# Substitutions in a nanobody against a YCII-related domain-containing protein

The starting design is a 120-residue nanobody modelled against a mostly helical surface of a YCII-related domain-containing protein from Lactobacillales. All structures and effects on binding are computed predictions, not measurements.

Target sequence: MNLFIATLKTQTRYTESEAFQQAKNIHADYYKALIPQGKFLMSGPALTEAGEFDGGIFVFRVESREVAKGIMAHDPLVQAGFSNYSLMEFNPILKHPALEAIFRIG

Starting nanobody: QVQLVETGGGLVQAGGSLRLSCAASGNISGIPLHGWFRQAPGKQRELVAAIYKTGSTIYADSVKGRFTISRDNTKGSVYLQMNSLKPEDTAVYYCAARVLIPGGELEWYWGRGTQVTVSS

Here is the predicted structure of the unmutated complex.
Amino acid sequence: MNLFIATLKTQTRYTESEAFQQAKNIHADYYKALIPQGKFLMSGPALTEAGEFDGGIFVFRVESREVAKGIMAHDPLVQAGFSNYSLMEFNPILKHPALEAIFRIG
Amino acid sequence: QVQLVETGGGLVQAGGSLRLSCAASGNISGIPLHGWFRQAPGKQRELVAAIYKTGSTIYADSVKGRFTISRDNTKGSVYLQMNSLKPEDTAVYYCAARVLIPGGELEWYWGRGTQVTVSS
Repeated sequence: MNLFIATLKTQTRYTESEAFQQAKNIHADYYKALIPQGKFLMSGPALTEAGEFDGGIFVFRVESREVAKGIMAHDPLVQAGFSNYSLMEFNPILKHPALEAIFRIG
Repeated sequence: QVQLVETGGGLVQAGGSLRLSCAASGNISGIPLHGWFRQAPGKQRELVAAIYKTGSTIYADSVKGRFTISRDNTKGSVYLQMNSLKPEDTAVYYCAARVLIPGGELEWYWGRGTQVTVSS
């Protein structure tokens, strides 16, 4: 199991559209359904220096980059073309001892 | 490869109805999202409606309540029922599929389009 960090960015022209708001609800349900599978660790808004929304960040613990790509490619916002994602593998070498069991890879 | 062919466009009076059909052929199994887009002269192509593999649907605000997207899973066909048509609905309507291609990238596949003209 490896850690992957995904960033999700919504194209500005869609942020006020009704179709985007509908897809956002479907997107929320998509990730909620992944929680019981143990592959999804956390997500939240990324914020600018001024404290404004600057996309979403997602952290997965999955067996491969291909699995992480599959999760992000099936995100309803990505599917509809409203949002793009980036993905990077993350190896937490220096970490707080309380996180050791969480970030320990298999 | 996926090929999409639209039918059902035409000329209709305001308040009328049309049903657009999209026949999909090729490797269509597991397509995660099908949709309809439209483009009026001088405007950008815009999403009209889409249906996810799960059956969930999304609609542009301008068509919500008047248009209905549906899918025939046995034929792999997608439909757009357009009711209470307005002159503002005049456009070329494109069937679209969101396809995951080898290498993990997502692409849009487009039909050639069908003209819908709504007269006053």

Numbering is sequential along each chain rather than by an antibody scheme, and every substitution is in the nanobody. CDR1 residues Pro32 and Leu33 rest on target Gln79 and Ala80. In CDR2, Tyr52, Ser56 and Ile58 cover target Gln22, Ala23, Ile26, Pro76 and Phe82. CDR3 places Arg98, Leu106 and Trp108 along target Ala73 and Val78 to Ala80. From the framework, Leu47 touches target Phe82, while Asp61 and Lys64 lie beside target Glu18.

## Ser56Phe/Arg98Glu

Ser56Phe/Arg98Glu greatly reduces predicted binding. In the starting design, Ser56 touches target Ile26, and Arg98 hydrogen-bonds to the backbone of target Val78 and Gln79. Glutamate cannot donate such bonds, but the candidate has no reliable placement, and either substitution could be responsible.

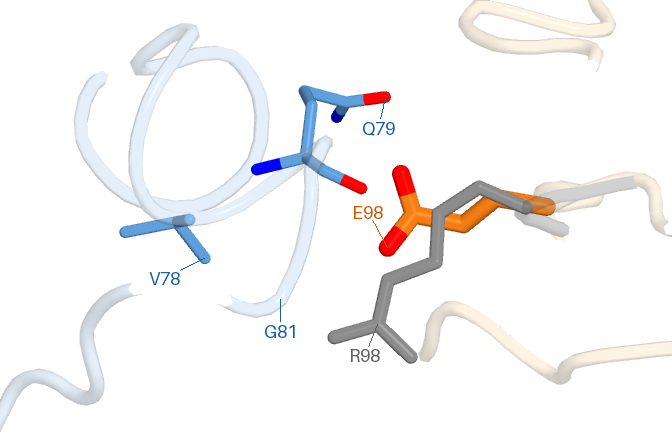
Arg98Glu is overlaid on the earlier pose, with the old side chain gray, the new one orange, and target Val78, Gln79 and Gly81 blue. In every panel, a dashed line is a polar contact in that particular model; some don't hold up in repeat predictions, and the text doesn't count them.

## Tyr59Val/Arg98Tyr

Tyr59Val/Arg98Tyr ranks far worse than the starting design, and no convincing complex forms. Tyr59 bonds to target Gln22 through its backbone, which valine could in principle also do. That makes the lost arginine a plausible cause, though the effects are not separated.

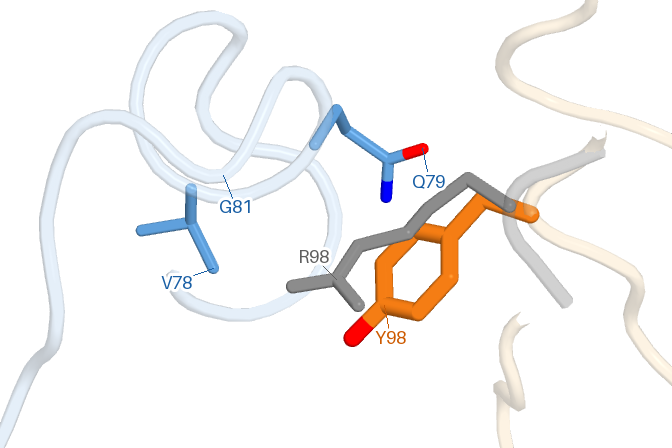
Arg98Tyr is superimposed on the earlier pose beside target Val78, Gln79 and Gly81.

## Pro32Val/Arg98Val

With Pro32Val/Arg98Val, the nanobody is much less likely to bind, by the model. Both original residues lie against target Gln79, and without them the placement is uncertain. Every pairing that removes Arg98 fares badly, which suggests a role for it without isolating one.

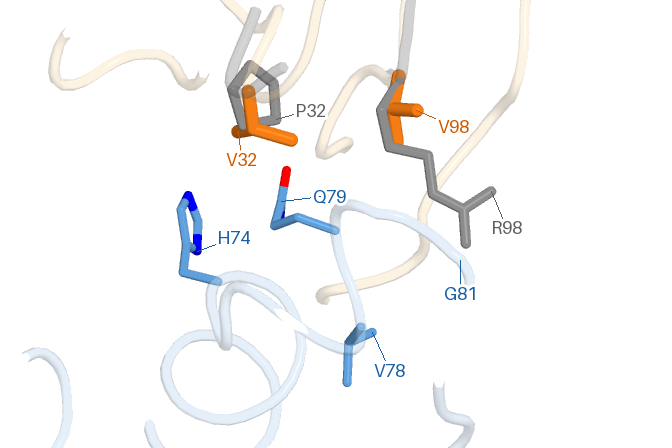
Pro32Val and Arg98Val are laid onto the earlier pose near target His74, Val78 and Gln79.

## Tyr52Arg

Predicted binding falls sharply with Tyr52Arg. Tyrosine lies against target Ile26 and Pro76 and hydrogen-bonds to the latter's backbone, whereas the arginine candidate cannot be placed reliably. A flexible, charged side chain probably suits this nonpolar patch poorly.

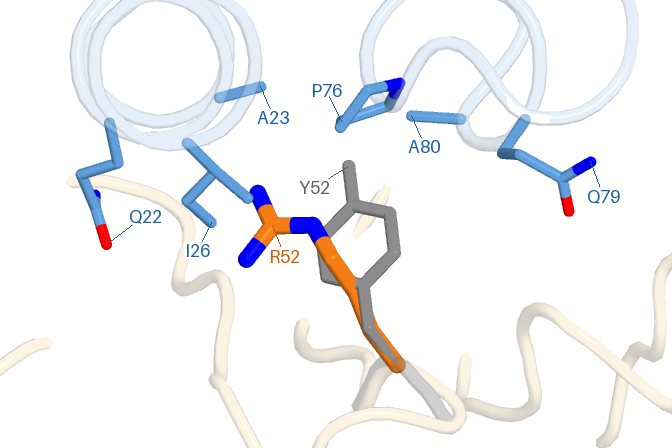
Tyr52Arg is overlaid on the earlier pose among target Ile26, Pro76 and Gln79.

## Trp108Asn

Trp108Asn ranks far below the starting design. Tryptophan covers target Ala80, and the model finds no dependable arrangement with asparagine. The small polar amide likely cannot replace the broad ring surface.

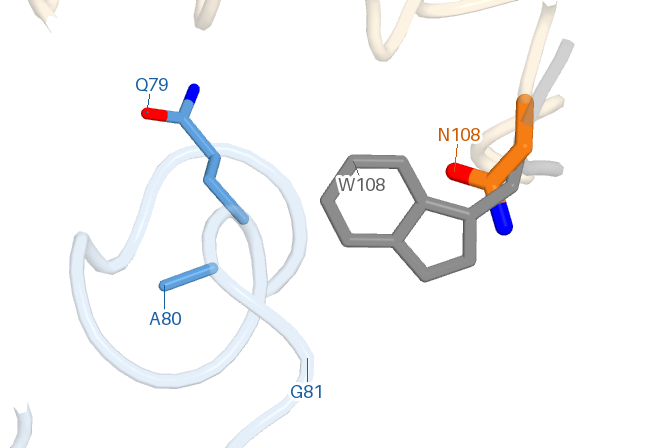
Trp108Asn is shown with target Gln79, Ala80 and Gly81.

## Ser56Pro

Ser56Pro improves predicted binding and becomes the current lead. Proline touches target Ile26 just as serine does, so no new partner explains the gain. Its nonpolar ring may match isoleucine better, or its restricted backbone may steady CDR2.

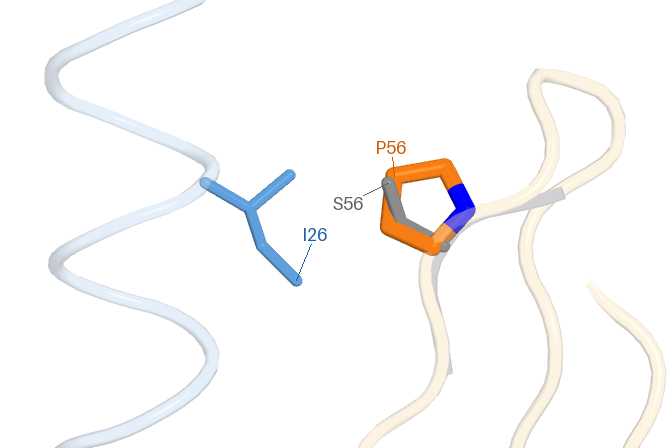
Ser56Pro appears next to target Ile26.

## Tyr52Ile/Pro56Val

Tyr52Ile/Pro56Val ranks far worse than the current lead. It replaces both rings that meet target Ile26, and the complex is no longer well defined. Both replacements are nonpolar, so hydrophobicity alone seems insufficient here, although their individual effects are unknown.

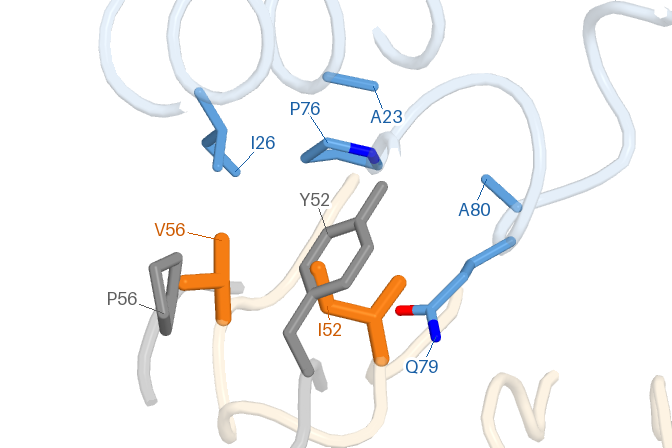
Tyr52Ile and Pro56Val are drawn with target Ala23, Ile26 and Pro76.

## Leu33Ile/Leu106Pro

Predicted binding is reduced by Leu33Ile/Leu106Pro. Ile33 keeps target Ala80 and adds Gln79. In the current lead, Leu106 spans target Ala73, Val78 and Gln79, of which proline retains only Val78. Nanobody Arg98 also loses its bond to the backbone of target Val78. These CDR3 losses may outweigh the added CDR1 contact.

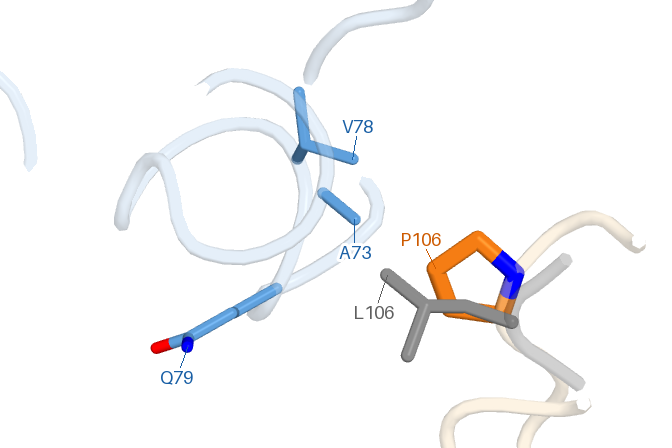
Leu106Pro is shown against target Ala73, Val78 and Gln79.

## Leu106Val

Leu106Val makes binding much less likely, by the model. Valine keeps target Ala73 but loses Val78 and Gln79, presumably because it is shorter. New contacts from nanobody Leu33 to target Gln79 and from nanobody Leu100 to target His74 do not appear to compensate.

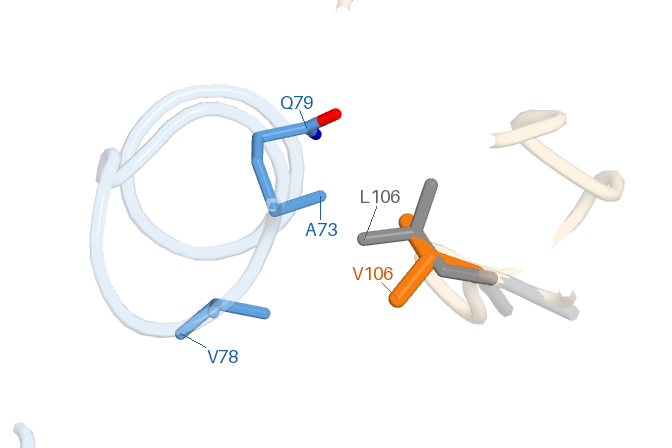
Leu106Val appears beside target Ala73, Val78 and Gln79.

## Pro32Leu

Pro32Leu ranks better and joins Ser56Pro in the current lead. Leucine keeps the contact with target Gln79 and extends to target His74. Elsewhere, nanobody Tyr52 now meets target Gln79, and nanobody Glu105 forms a salt bridge with target Lys69. The gain may reflect both longer reach and adjustment of the neighbouring loops.

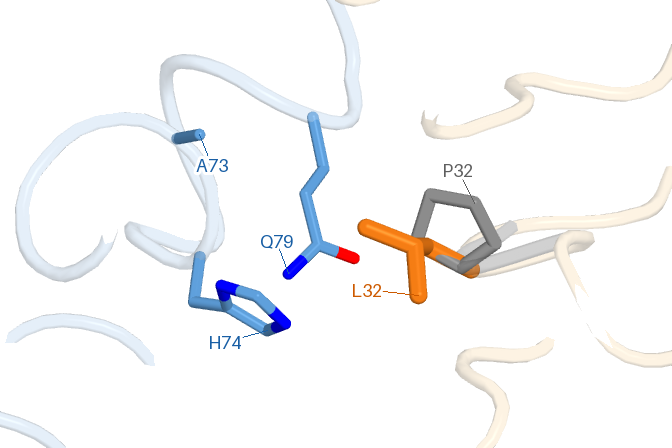
Pro32Leu is drawn with target Ala73, His74 and Gln79.

## Leu32Ile

Leu32Ile strongly reduces predicted binding. Isoleucine stays on target Gln79 but, like the original proline, misses target His74. Since leucine and isoleucine are isomers, shape is the likely issue: branching next to the backbone changes where the side chain can reach.

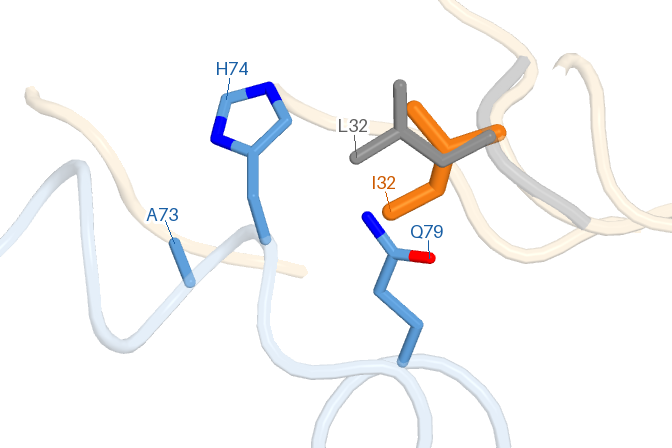
Leu32Ile is shown near target Ala73, His74 and Gln79.

## Leu33Val

The Leu33Val candidate ranks worse than the current lead. Its contact shifts from target Ala80 to Gln79. The longer leucine probably gives better nonpolar cover to the alanine's methyl group.

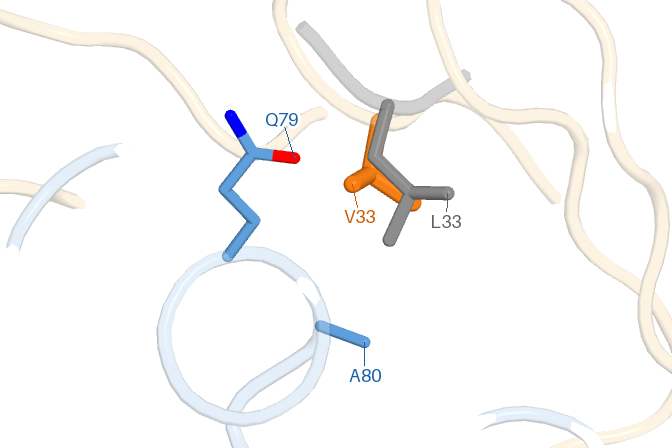
Leu33Val appears alongside target Gln79 and Ala80.

## Ile58Glu

By the model, Ile58Glu is far less likely to bind. Isoleucine sits among target Gln22, Ala23 and Phe82, and no trustworthy placement emerges with glutamate. Burying a carboxylate in this largely nonpolar site would be expected to cost hydration without supplying a charged partner.

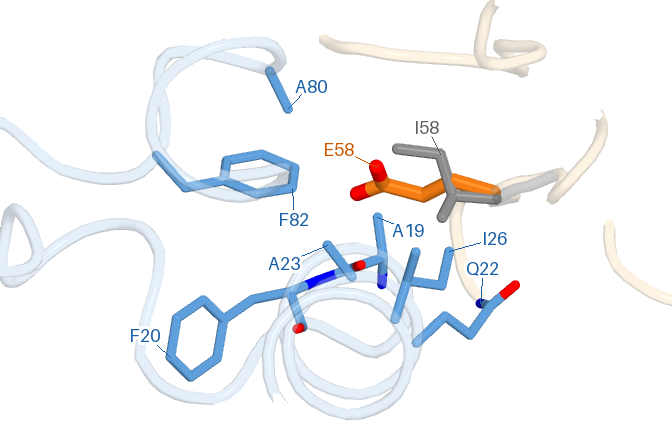
Ile58Glu is laid onto the earlier pose among target Gln22, Ala23 and Phe82.

## Gly103Arg

Gly103Arg leaves predicted binding essentially unchanged and is not carried forward. Both residues hydrogen-bond to target Lys69 through their own backbone, which may explain why adding a large side chain matters little.

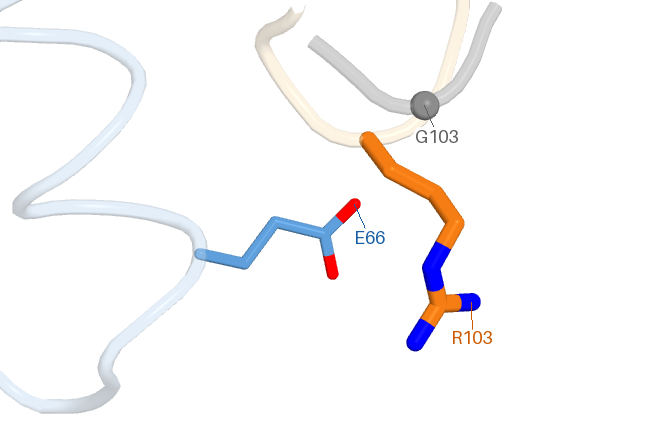
Gly103Arg is drawn with target Glu66.

## Glu105Thr

Glu105Thr ranks about level with the current lead, which keeps glutamate. The salt bridge to target Lys69 disappears, and threonine finds no consistent partner. The bridge therefore seems to contribute little, as is common for charge pairs exposed to water.

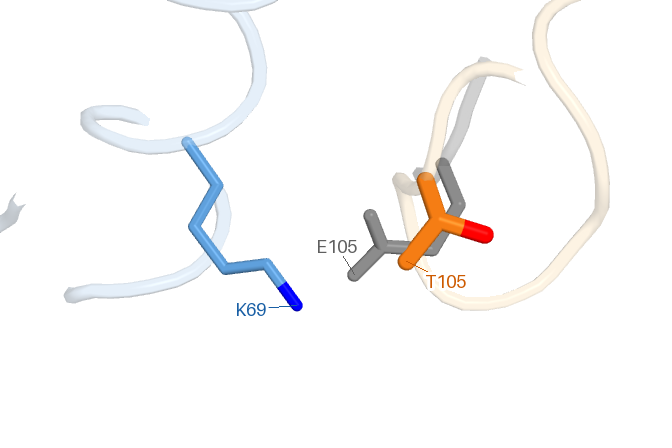
Glu105Thr is shown beside target Lys69.

## Tyr52Phe/Gly104Asn

Predicted binding is improved by Tyr52Phe/Gly104Asn, and both substitutions enter the current lead. Phe52 preserves the packing against target Ile26, Pro76 and Gln79 while giving up the hydrogen bond to the Pro76 backbone. Gly104 only grazes target Lys69 and Ala73, whereas Asn104 settles against target Glu66, Lys69 and Gly70, with hydrogen bonds involving both the backbone and side chain of Glu66. This polar network is a plausible source of the gain, but neither substitution is tested alone.

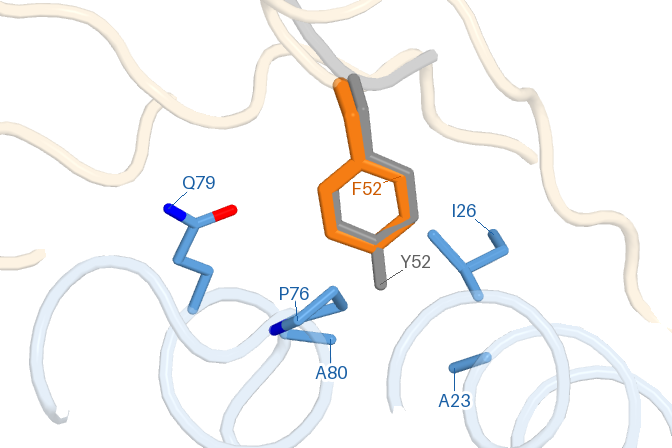
Tyr52Phe appears among target Ile26, Pro76 and Gln79.

## Leu106Val with Leu32, Phe52 and Asn104

On this background, Leu106Val ranks about the same as the current lead and is not retained. Valine again keeps only target Ala73. Nanobody Leu32 also loses target His74, and nanobody Asn104 loses its packing and some hydrogen bonding with target Glu66. The contacts do not explain why a substitution that was so costly earlier is now tolerated.

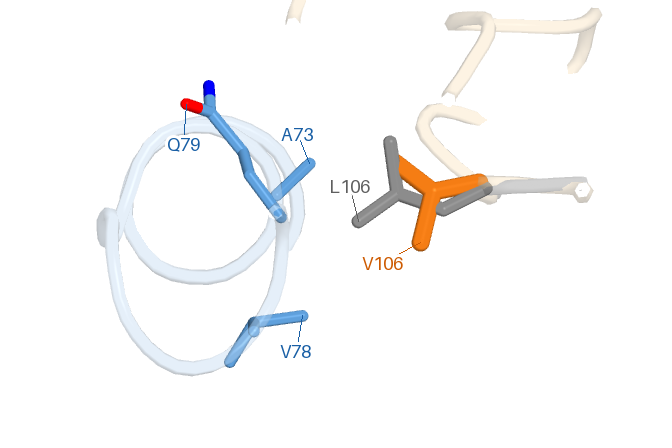
Leu106Val is drawn against target Ala73, Val78 and Gln79.

## Pro32Leu/Tyr52Phe/Ser56Pro/Gly104Asn

The best design overall carries Pro32Leu/Tyr52Phe/Ser56Pro/Gly104Asn. It ranks far better than the starting design, and its interface is predicted with confidence.

Final nanobody: QVQLVETGGGLVQAGGSLRLSCAASGNISGILLHGWFRQAPGKQRELVAAIFKTGPTIYADSVKGRFTISRDNTKGSVYLQMNSLKPEDTAVYYCAARVLIPGNELEWYWGRGTQVTVSS

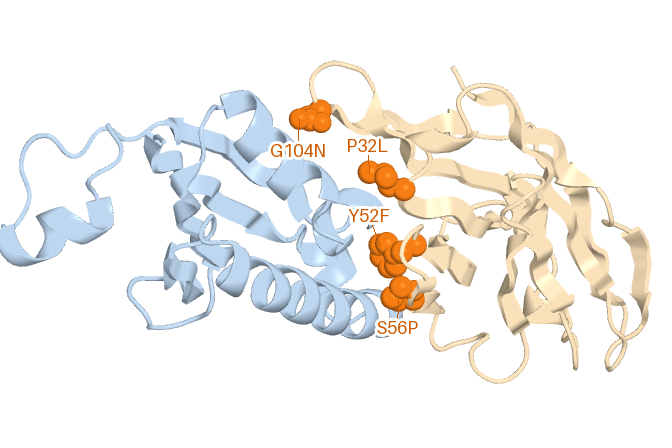
The whole complex shows the target in pale blue and the nanobody in pale orange, with side chains that differ from the start as orange spheres.

## What this target wants from a binder

The predictions favor well-fitted nonpolar side chains at the centre of the interface. In CDR2, these are an aromatic ring at 52 over target Ile26 and Pro76, proline at 56, and isoleucine at 58 against target Ala23 and Phe82. The hydroxyl at nanobody position 52 is dispensable, at least alongside Asn104. Along target Ala73 to Ala80, the favored nanobody residues are leucines at 32, 33 and 106 and tryptophan at 108. Nanobody Arg98 also appears worth keeping, although it is only replaced in pairs and retains just its packing on target Gln79 in the final design.

Near target Glu66, the best-ranked design offers a hydrogen-bonding asparagine at 104, while nanobody positions 103 and 105 tolerate the changes tried. The predictions disfavor charge at nanobody positions 52 and 58, a small polar residue at 108, and exchanging the leucines for isoleucine or valine, although the cost of valine at 106 depends on the rest of the design.